An exposed protein strand poses a mixed chemical problem: its backbone is polar, while the side chains around it range from greasy to charged, and a binder must displace water from both. Here the site lies on a bacterial acyl-CoA thioester hydrolase.

Target sequence: MTALRDLPVPTRDRFPHRRPMPTRWQDNDHYGHVNNVVYYAWFDTTVNGYLLDHAGVDTRELAAVGLVVETGCRYLHPVSFPQHLEIGLGVERLGDTSITYRLAVFADGRDEAVALGRFTHVYVEQSSGRPAPVPTVVRNTVTPLLLG

Starting minibinder, 87 residues: GEPYLRLLQAWPDGEGPEEETEEEKEEKKEVVKKVGAQKYLDAAMFTLEQIARVSKEWAIKSLEYALSFVEPEERERLKKEGLRRLQ

Co-folded model of the target and the binder:
């Protein structure tokens, strides 16, 4: 698996799904840019929003649920309120018990990503916390997002 | 190069990505310093609370991992705060 820092900078068209993401006044830090830690909330919202929007079931109520075990970000260019962003979403690896998503932040007027993210769910049984297979409905929902 | 920050890393049964190198760990400590330890904890807590709904033990291990990149003098205070918020 190639480290985020070694990946080529992707363009918007490389991502099968993109979620609009407005910036917020409160997210700008003292230096006039969105604080680096806010990006992880964008990734979390994009992954879980896609699942809830497209699975046809409430994925939070399944016997097995995804827990975040990794989230990371490579920052290329800063962004600031009041920019309007899109968060690109794809699947880098679809394993038996885990899904690694790749994300990218796109700003208006730029085709190249201004940030690149990685976000990993491991599926666990809610009752025991032990690893479990990715539910079939989840697997089917994210399969169209597989990156090439 | 551009800054890189892995916010959380915890894998059940050791099936996750390779451990970070010493160089990567040092880079992360510098990023956490720039962001600020409290803001870093707050961002991590958003995810850790969801983990705790299923496995409190895993959430605690992930909290400890995250705080290993915070300056030593702040760790015990932030650990107490994080543990309280995971109750």
């Amino acid at each position: 698996m190639t480290a985020l820092r070694d990946l080529p900078v992707p363009t918007r068209d490389r991502f099968p799904h993109r979620r609009p993401m407005p910036t917020r006044w409160q997210d700008n830090d003292h230096y006039g840019h969105v604080n680096n830690v806010v990006y992880y909330a964008w990734f979390d919202t994009t992954v879980n929003g896609y699942l809830l929007d497209h699975a046809g079931v409430d994925t939070r109520e399944l016997a097995a649920v995804g827990l975040v075990v990794e989230t990371g970000c490579r920052y290329l260019h800063p962004v600031s309120f009041p920019q309007h962003l899109e968060i690109g979403l794809g699947v880098e690896r679809l394993g038996d018990t885990s899904i690694t998503y790749r994300l990218a932040v796109f700003a208006d007027g730029r085709d190249e990503a201004v940030a690149l993210g990685r976000f990993t769910h491991v599926y666990v049984e809610q009752s025991s916390g032990r690893p479990a297979p990715v539910p079939t409905v989840v697997r089917n929902t994210v399969t169209p997002l597989l990156l090439g | 190069g551009e800054p890189y920050l892995r916010l959380l890393q915890a894998w059940p049964d050791g099936e996750g990505p390779e451990e970070e190198t010493e160089e990567e760990k040092e880079e992360k400590k510098e990023v956490v310093k720039k962001v600020g330890a409290q803001k870093y904890l707050d961002a991590a807590m958003f995810t850790l609370e969801q983990i705790a709904r299923v496995s409190k033990e895993w959430a605690i291990k992930s909290l400890e991992y995250a705080l290993s990149f915070v300056e030593p003098e702040e760790r015990e205070r932030l650990k107490k705060e994080g543990l309280r918020r995971l109750q």

The binder meets the site with its first strand, the adjoining loops and its helices. All structures and outcomes here are computed, so experiments might show otherwise. Each trial is compared with the baseline, the best design up to that point.

## Trial 1: W11G

Problem: What happens when W11G removes a large side chain from a binder loop?

Solution: The modelled interaction gets weaker, and the change is dropped. Trp11 rests against the target's Val69, Thr120 and Val122, whereas the glycine variant cannot be placed reliably. Lost nonpolar surface and a floppier loop are plausible causes.

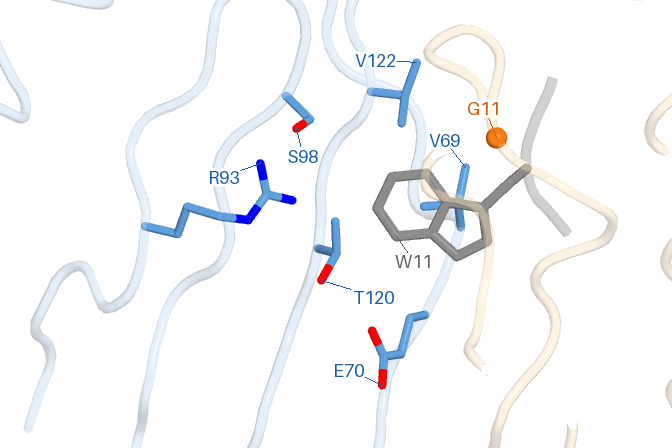
W11G overlaid on the earlier pose, with the old side chain gray, the new residue orange, and target residues including Val69, Thr120 and Val122 blue. The close-ups each come from a single predicted structure, whose polar contacts are dashed; only those that persist from model to model count as bonds in the text.

## Trial 2: P3N/A10V/W11A/W58F

Problem: How does P3N/A10V/W11A/W58F fare, spanning the binder's first strand, a loop and its third helix?

Solution: It comes out behind in the prediction, so the baseline stands. Originally, Pro3 touches target Tyr75, Ala10 has no steady partner, Trp11 covers the target's Val69 patch, and Trp58 meets target Leu67 and Val124. The variant's placement is too uncertain to read contacts from, and no single change can be blamed.

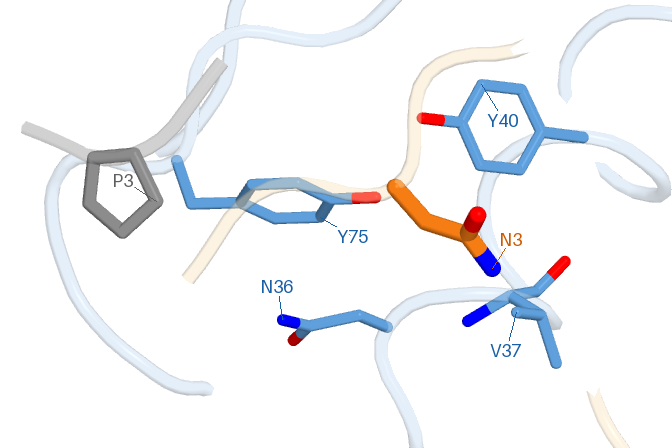
P3N overlaid on the earlier pose, near target Asn36, Val37, Tyr40 and Tyr75.

## Trial 3: P3Y

Problem: What does P3Y do at the start of the binder's first strand?

Solution: It is predicted to boost binding and enters the baseline. Like proline, Tyr3 lies against target Tyr75, but it adds a backbone hydrogen bond with that residue and a hydrogen bond to target Asn36. Proline lacks an amide hydrogen and restricts the backbone, so replacing it probably lets the strands pair further.

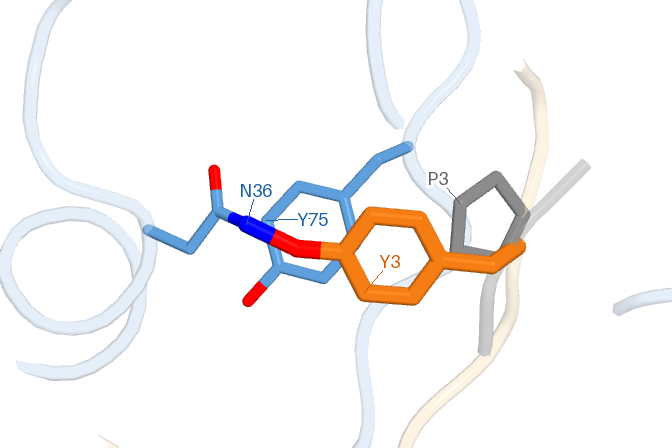
P3Y with target Asn36 and Tyr75.

## Trial 4: W11R

Problem: Suppose W11R puts a long, charged side chain in the binder's loop. What follows?

Solution: The change is expected to hurt, and tryptophan stays. In this baseline Trp11 contacts the target's Val122, Val124 and Pro131, while arginine only grazes target Val69. Taken with the glycine result, this suggests that the patch prefers a broad nonpolar face.

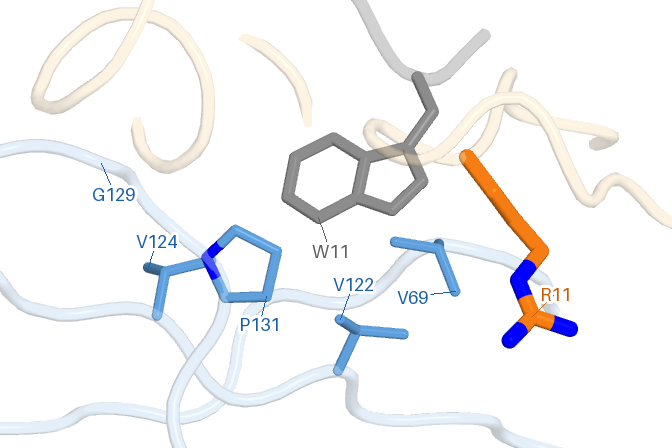
W11R with target Val69, Val122, Val124 and Pro131.

## Trial 5: R6E

Problem: What comes of reversing a charge on the binder's first strand with R6E?

Solution: The modelled interaction gets much weaker, so Arg6 is retained. Arginine lies along target Glu70 and forms a salt bridge with it; glutamate merely brushes target Thr71 and Gly72. Binder Tyr4 and Leu7 also lose packing, despite gains elsewhere. Turning attraction into repulsion likely unsettles the strand.

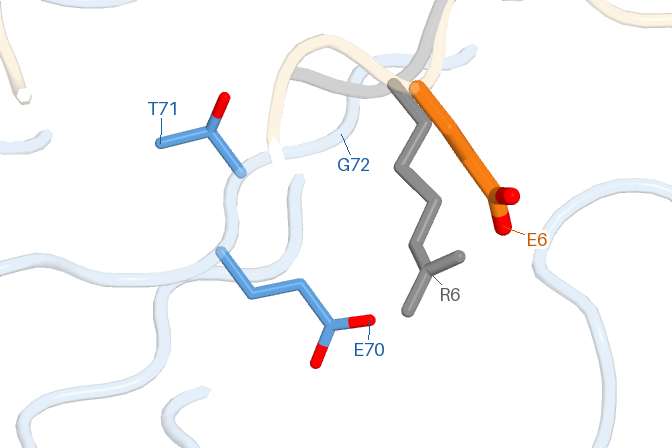
R6E with target Glu70, Thr71 and Gly72.

## Trial 6: Q9F

Problem: Further along that strand, how does Q9F, an amide exchanged for a ring, turn out?

Solution: It comes out far ahead in the prediction and becomes the baseline. Phe9 keeps glutamine's backbone hydrogen bond and packing with target Val69 and also reaches target Thr71. Binder Pro12 gains contact with target Val124 and Pro131, although binder Trp11 and Trp58 give up some packing. The ring may cover the target's strand without the cost of burying a polar amide.

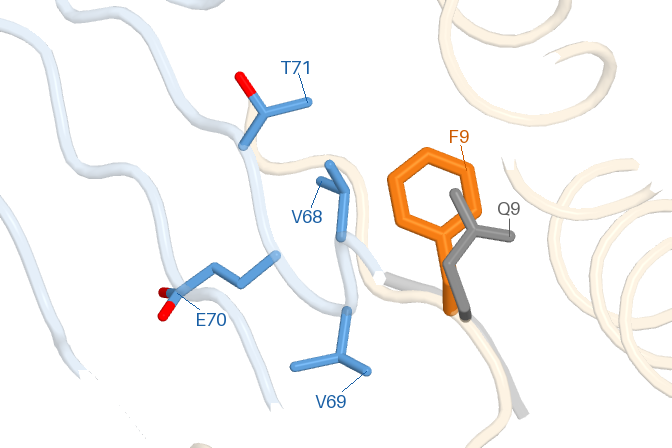
Q9F with target Val68, Val69, Glu70 and Thr71.

## Trial 7: E2D/L7F/K39Q/V54M

Problem: What is the net effect of E2D/L7F/K39Q/V54M, across the binder's opening loop, first strand and second helix?

Solution: The set is predicted to be helpful, and all of it is carried forward. Asp2 still touches target Leu76 and adds a salt bridge with target Arg74. Phe7 retains leucine's contact with target Tyr40 and backbone bond with target Thr71, but no longer packs against the latter. Position 39 stays peripheral, while Met54 extends valine's contact with target Leu67 to target Val124. The credit cannot be divided among them.

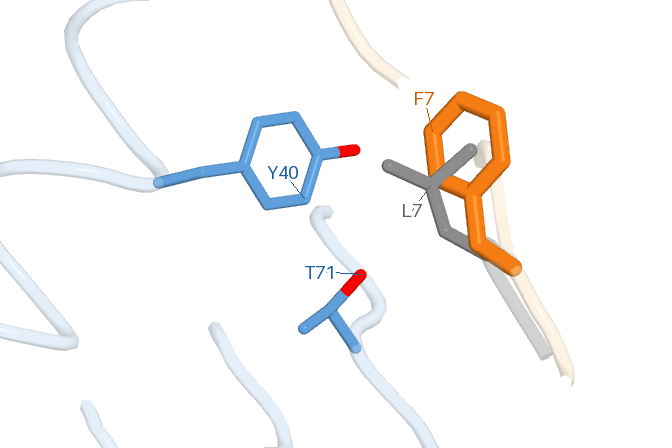
L7F with target Tyr40 and Thr71.

## Trial 8: F7Q

Problem: How does the design respond when F7Q makes this strand position polar?

Solution: The change is predicted to diminish binding and is set aside. Gln7 preserves the backbone bond with target Thr71 but loses the packing against target Tyr40, whose hydrogen bond with binder Leu5 also disappears. The tyrosine ring seems to prefer a nonpolar neighbour.

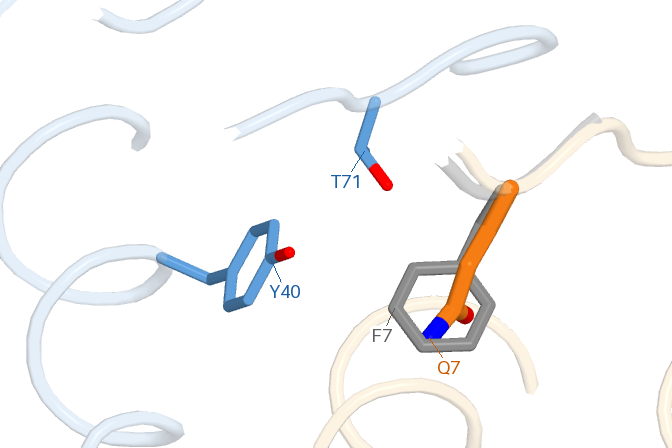
F7Q with target Tyr40 and Thr71.

## Trial 9: L5G

Problem: What if L5G strips a side chain from the binder's first strand?

Solution: The variant falls far behind in the prediction, and leucine stays. The backbone of Leu5 hydrogen-bonds with target Tyr40 and Cys73, which glycine scarcely reaches. Binder residues 2 to 4 lose contacts too. Glycine has the same backbone groups, so its flexibility is a likely cause: the strand may no longer hold its shape.

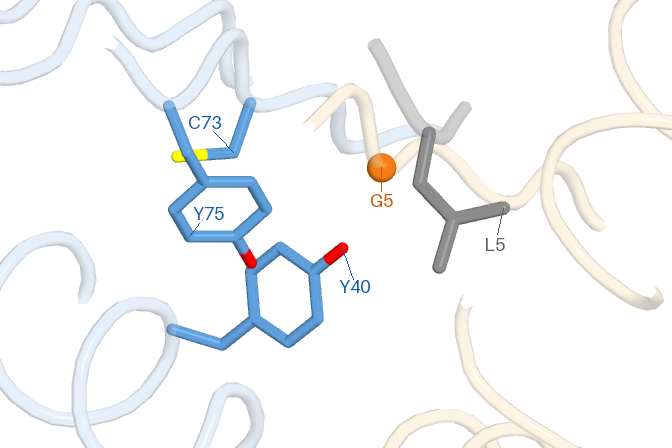
L5G with target Tyr40, Cys73 and Tyr75.

## Trial 10: F7P

Problem: What does F7P, trading one kind of ring for another, do to the same strand?

Solution: Predicted binding is greatly diminished, leaving the baseline in place. Phe7's packing with target Tyr40 and backbone bond with target Thr71 give way to a glancing contact with target Val69. The binder shifts, and its Tyr3 pairs with target Cys73 in place of Tyr75. Proline's missing amide hydrogen and constrained backbone probably disrupt the strand alignment.

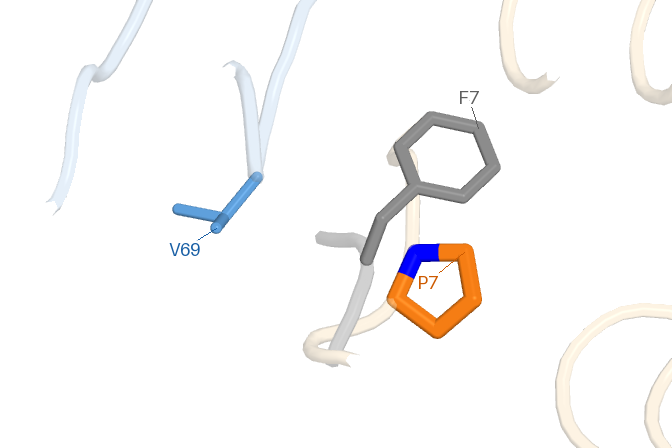
F7P near target Val69, with the old binder overlaid on the new pose.

## Trial 11: F9W

Problem: How does a larger aromatic fare in the binder's strand, with F9W?

Solution: It is expected to hurt badly, so Phe9 remains. Tryptophan keeps the backbone bond and packing with target Val69, adds contact with target Val68 and Glu70, and hydrogen-bonds to target Thr71. These contacts do not explain the loss, though the larger ring might strain the fit.

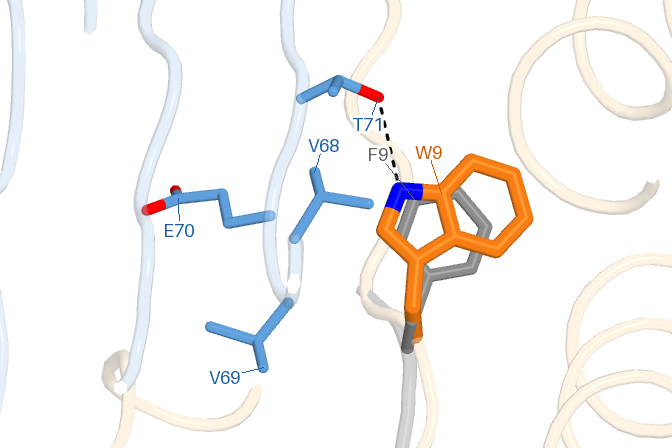
F9W with target Val68, Val69, Glu70 and Thr71.

## Trial 12: T47I

Problem: What results when T47I makes the binder's second helix more hydrophobic?

Solution: The modelled interaction weakens, and threonine is kept. Both side chains sit against target Val68, and binder Phe7 even gains packing with target Thr71. The contacts offer no clear reason; a greasy partner alone does not make isoleucine preferable.

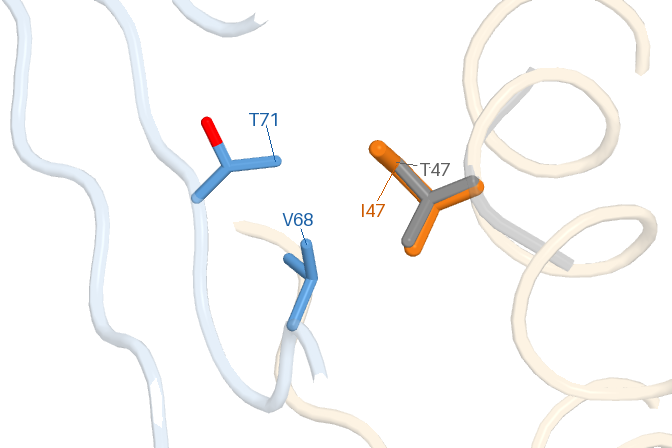
T47I with target Val68 and Thr71.

## Trial 13: Y3W/F7L/E15D/Q50R

Problem: Where does Y3W/F7L/E15D/Q50R land, altering the binder's strand, a loop and its second helix?

Solution: It lands behind in the prediction, and none of it is adopted. Trp3 keeps its hold on target Tyr75 but trades the hydrogen bond to target Asn36 for packing. Leu7 still meets target Tyr40 and Thr71, although binder Leu5 loses its bond to Tyr40. Arg50 turns a faint contact with target Asp44 into a salt bridge. Asp15 keeps glutamate's bonds to target residues 96 to 98 and gains a salt bridge with target Arg93, but sits near the like charge of Asp96. Any of these changes could be responsible.

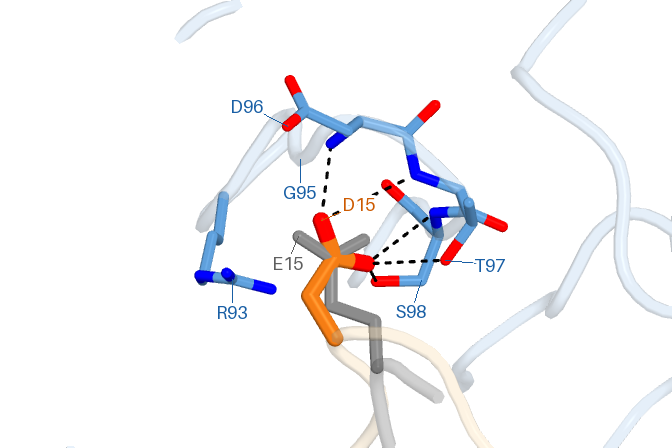
E15D with target Arg93, Gly95, Asp96, Thr97 and Ser98.

## Trial 14: E15K

Problem: What happens when E15K alone makes this binder loop position positive?

Solution: The change is predicted to be harmful and is discarded. Glu15 nestles against target Gly95, hydrogen-bonding to the target backbone at Asp96, Thr97 and Ser98 and to the threonine and serine hydroxyls. Lysine finds no lasting contact. This site appears to want a hydrogen-bond acceptor, a role that a carboxylate fills and an ammonium group cannot.

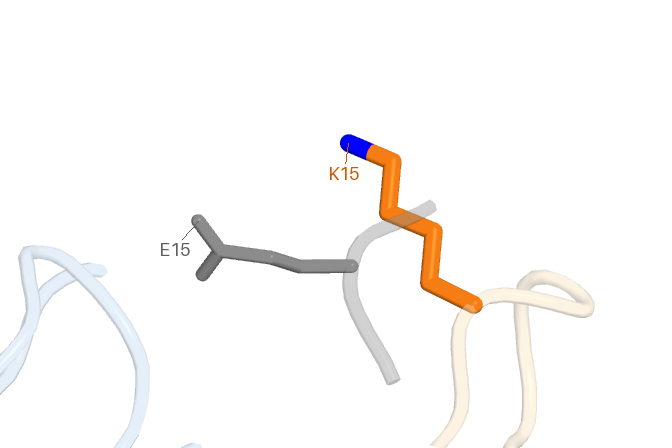
E15K with the old binder overlaid on the new pose, and no target residue near enough to draw.

## Trial 15: Y3F

Problem: What is the effect of removing a hydroxyl from the binder's strand with Y3F?

Solution: Predicted binding is about the same, and the baseline keeps tyrosine. Phe3 loses the hydrogen bond to target Asn36 but preserves the backbone bond and packing with target Tyr75. The earlier gain from P3Y therefore probably owes little to the hydroxyl.

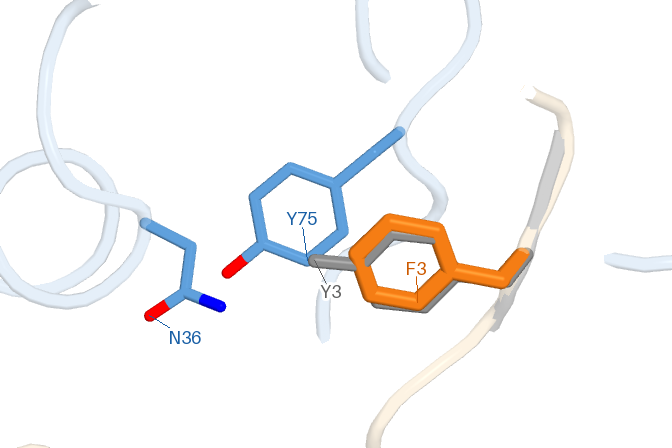
Y3F with target Asn36 and Tyr75.

## Trial 16: M54I

Problem: How does M54I, a branched side chain in the binder's second helix, compare?

Solution: It is predicted to be harmless but no improvement, so methionine stays. Both residues touch target Leu67 and Val124, and isoleucine also reaches target Val65. This patch seems to accept either nonpolar shape.

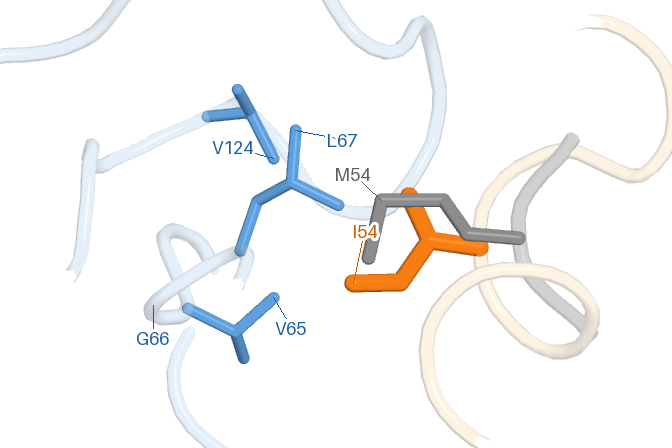
M54I with target Val65, Gly66, Leu67 and Val124.

## What the target wants

The best design is the baseline from trial 7, carrying E2D/P3Y/L7F/Q9F/K39Q/V54M. It comes out far ahead of the start in the prediction, with a confidently modelled interface.

Final sequence: GDYYLRFLFAWPDGEGPEEETEEEKEEKKEVVKKVGAQQYLDAAMFTLEQIARMSKEWAIKSLEYALSFVEPEERERLKKEGLRRLQ

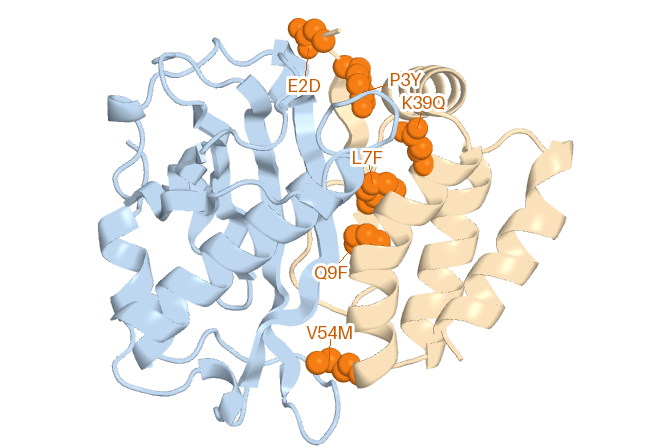
The whole final complex, with the target pale blue, the binder pale orange, and side chains that differ from the start as orange spheres.

The predictions favor a binder strand whose positions 3, 5, 7 and 9 pair through the backbone with target Tyr75, Cys73, Thr71 and Val69, respectively. The preferred side chains are tyrosine or phenylalanine at 3, leucine at 5, and phenylalanine at 7 and 9, with Arg6 facing target Glu70.

Beyond the strand, they favor binder Trp11 on the nonpolar patch around target Val69, and Glu15 accepting hydrogen bonds from target residues 96 to 98. On the binder's second helix, threonine is preferred to isoleucine at 47, while methionine or isoleucine at 54 covers target Leu67 and Val124.

The predictions weigh most heavily against glycine at binder position 5, glutamate at 6, proline at 7 and tryptophan at 9. They also disfavor glutamine at 7, glycine or arginine at 11, and lysine at 15. Overall, they appear to reward intact strand pairing, complementary charge and well-sized nonpolar groups more than added contacts alone.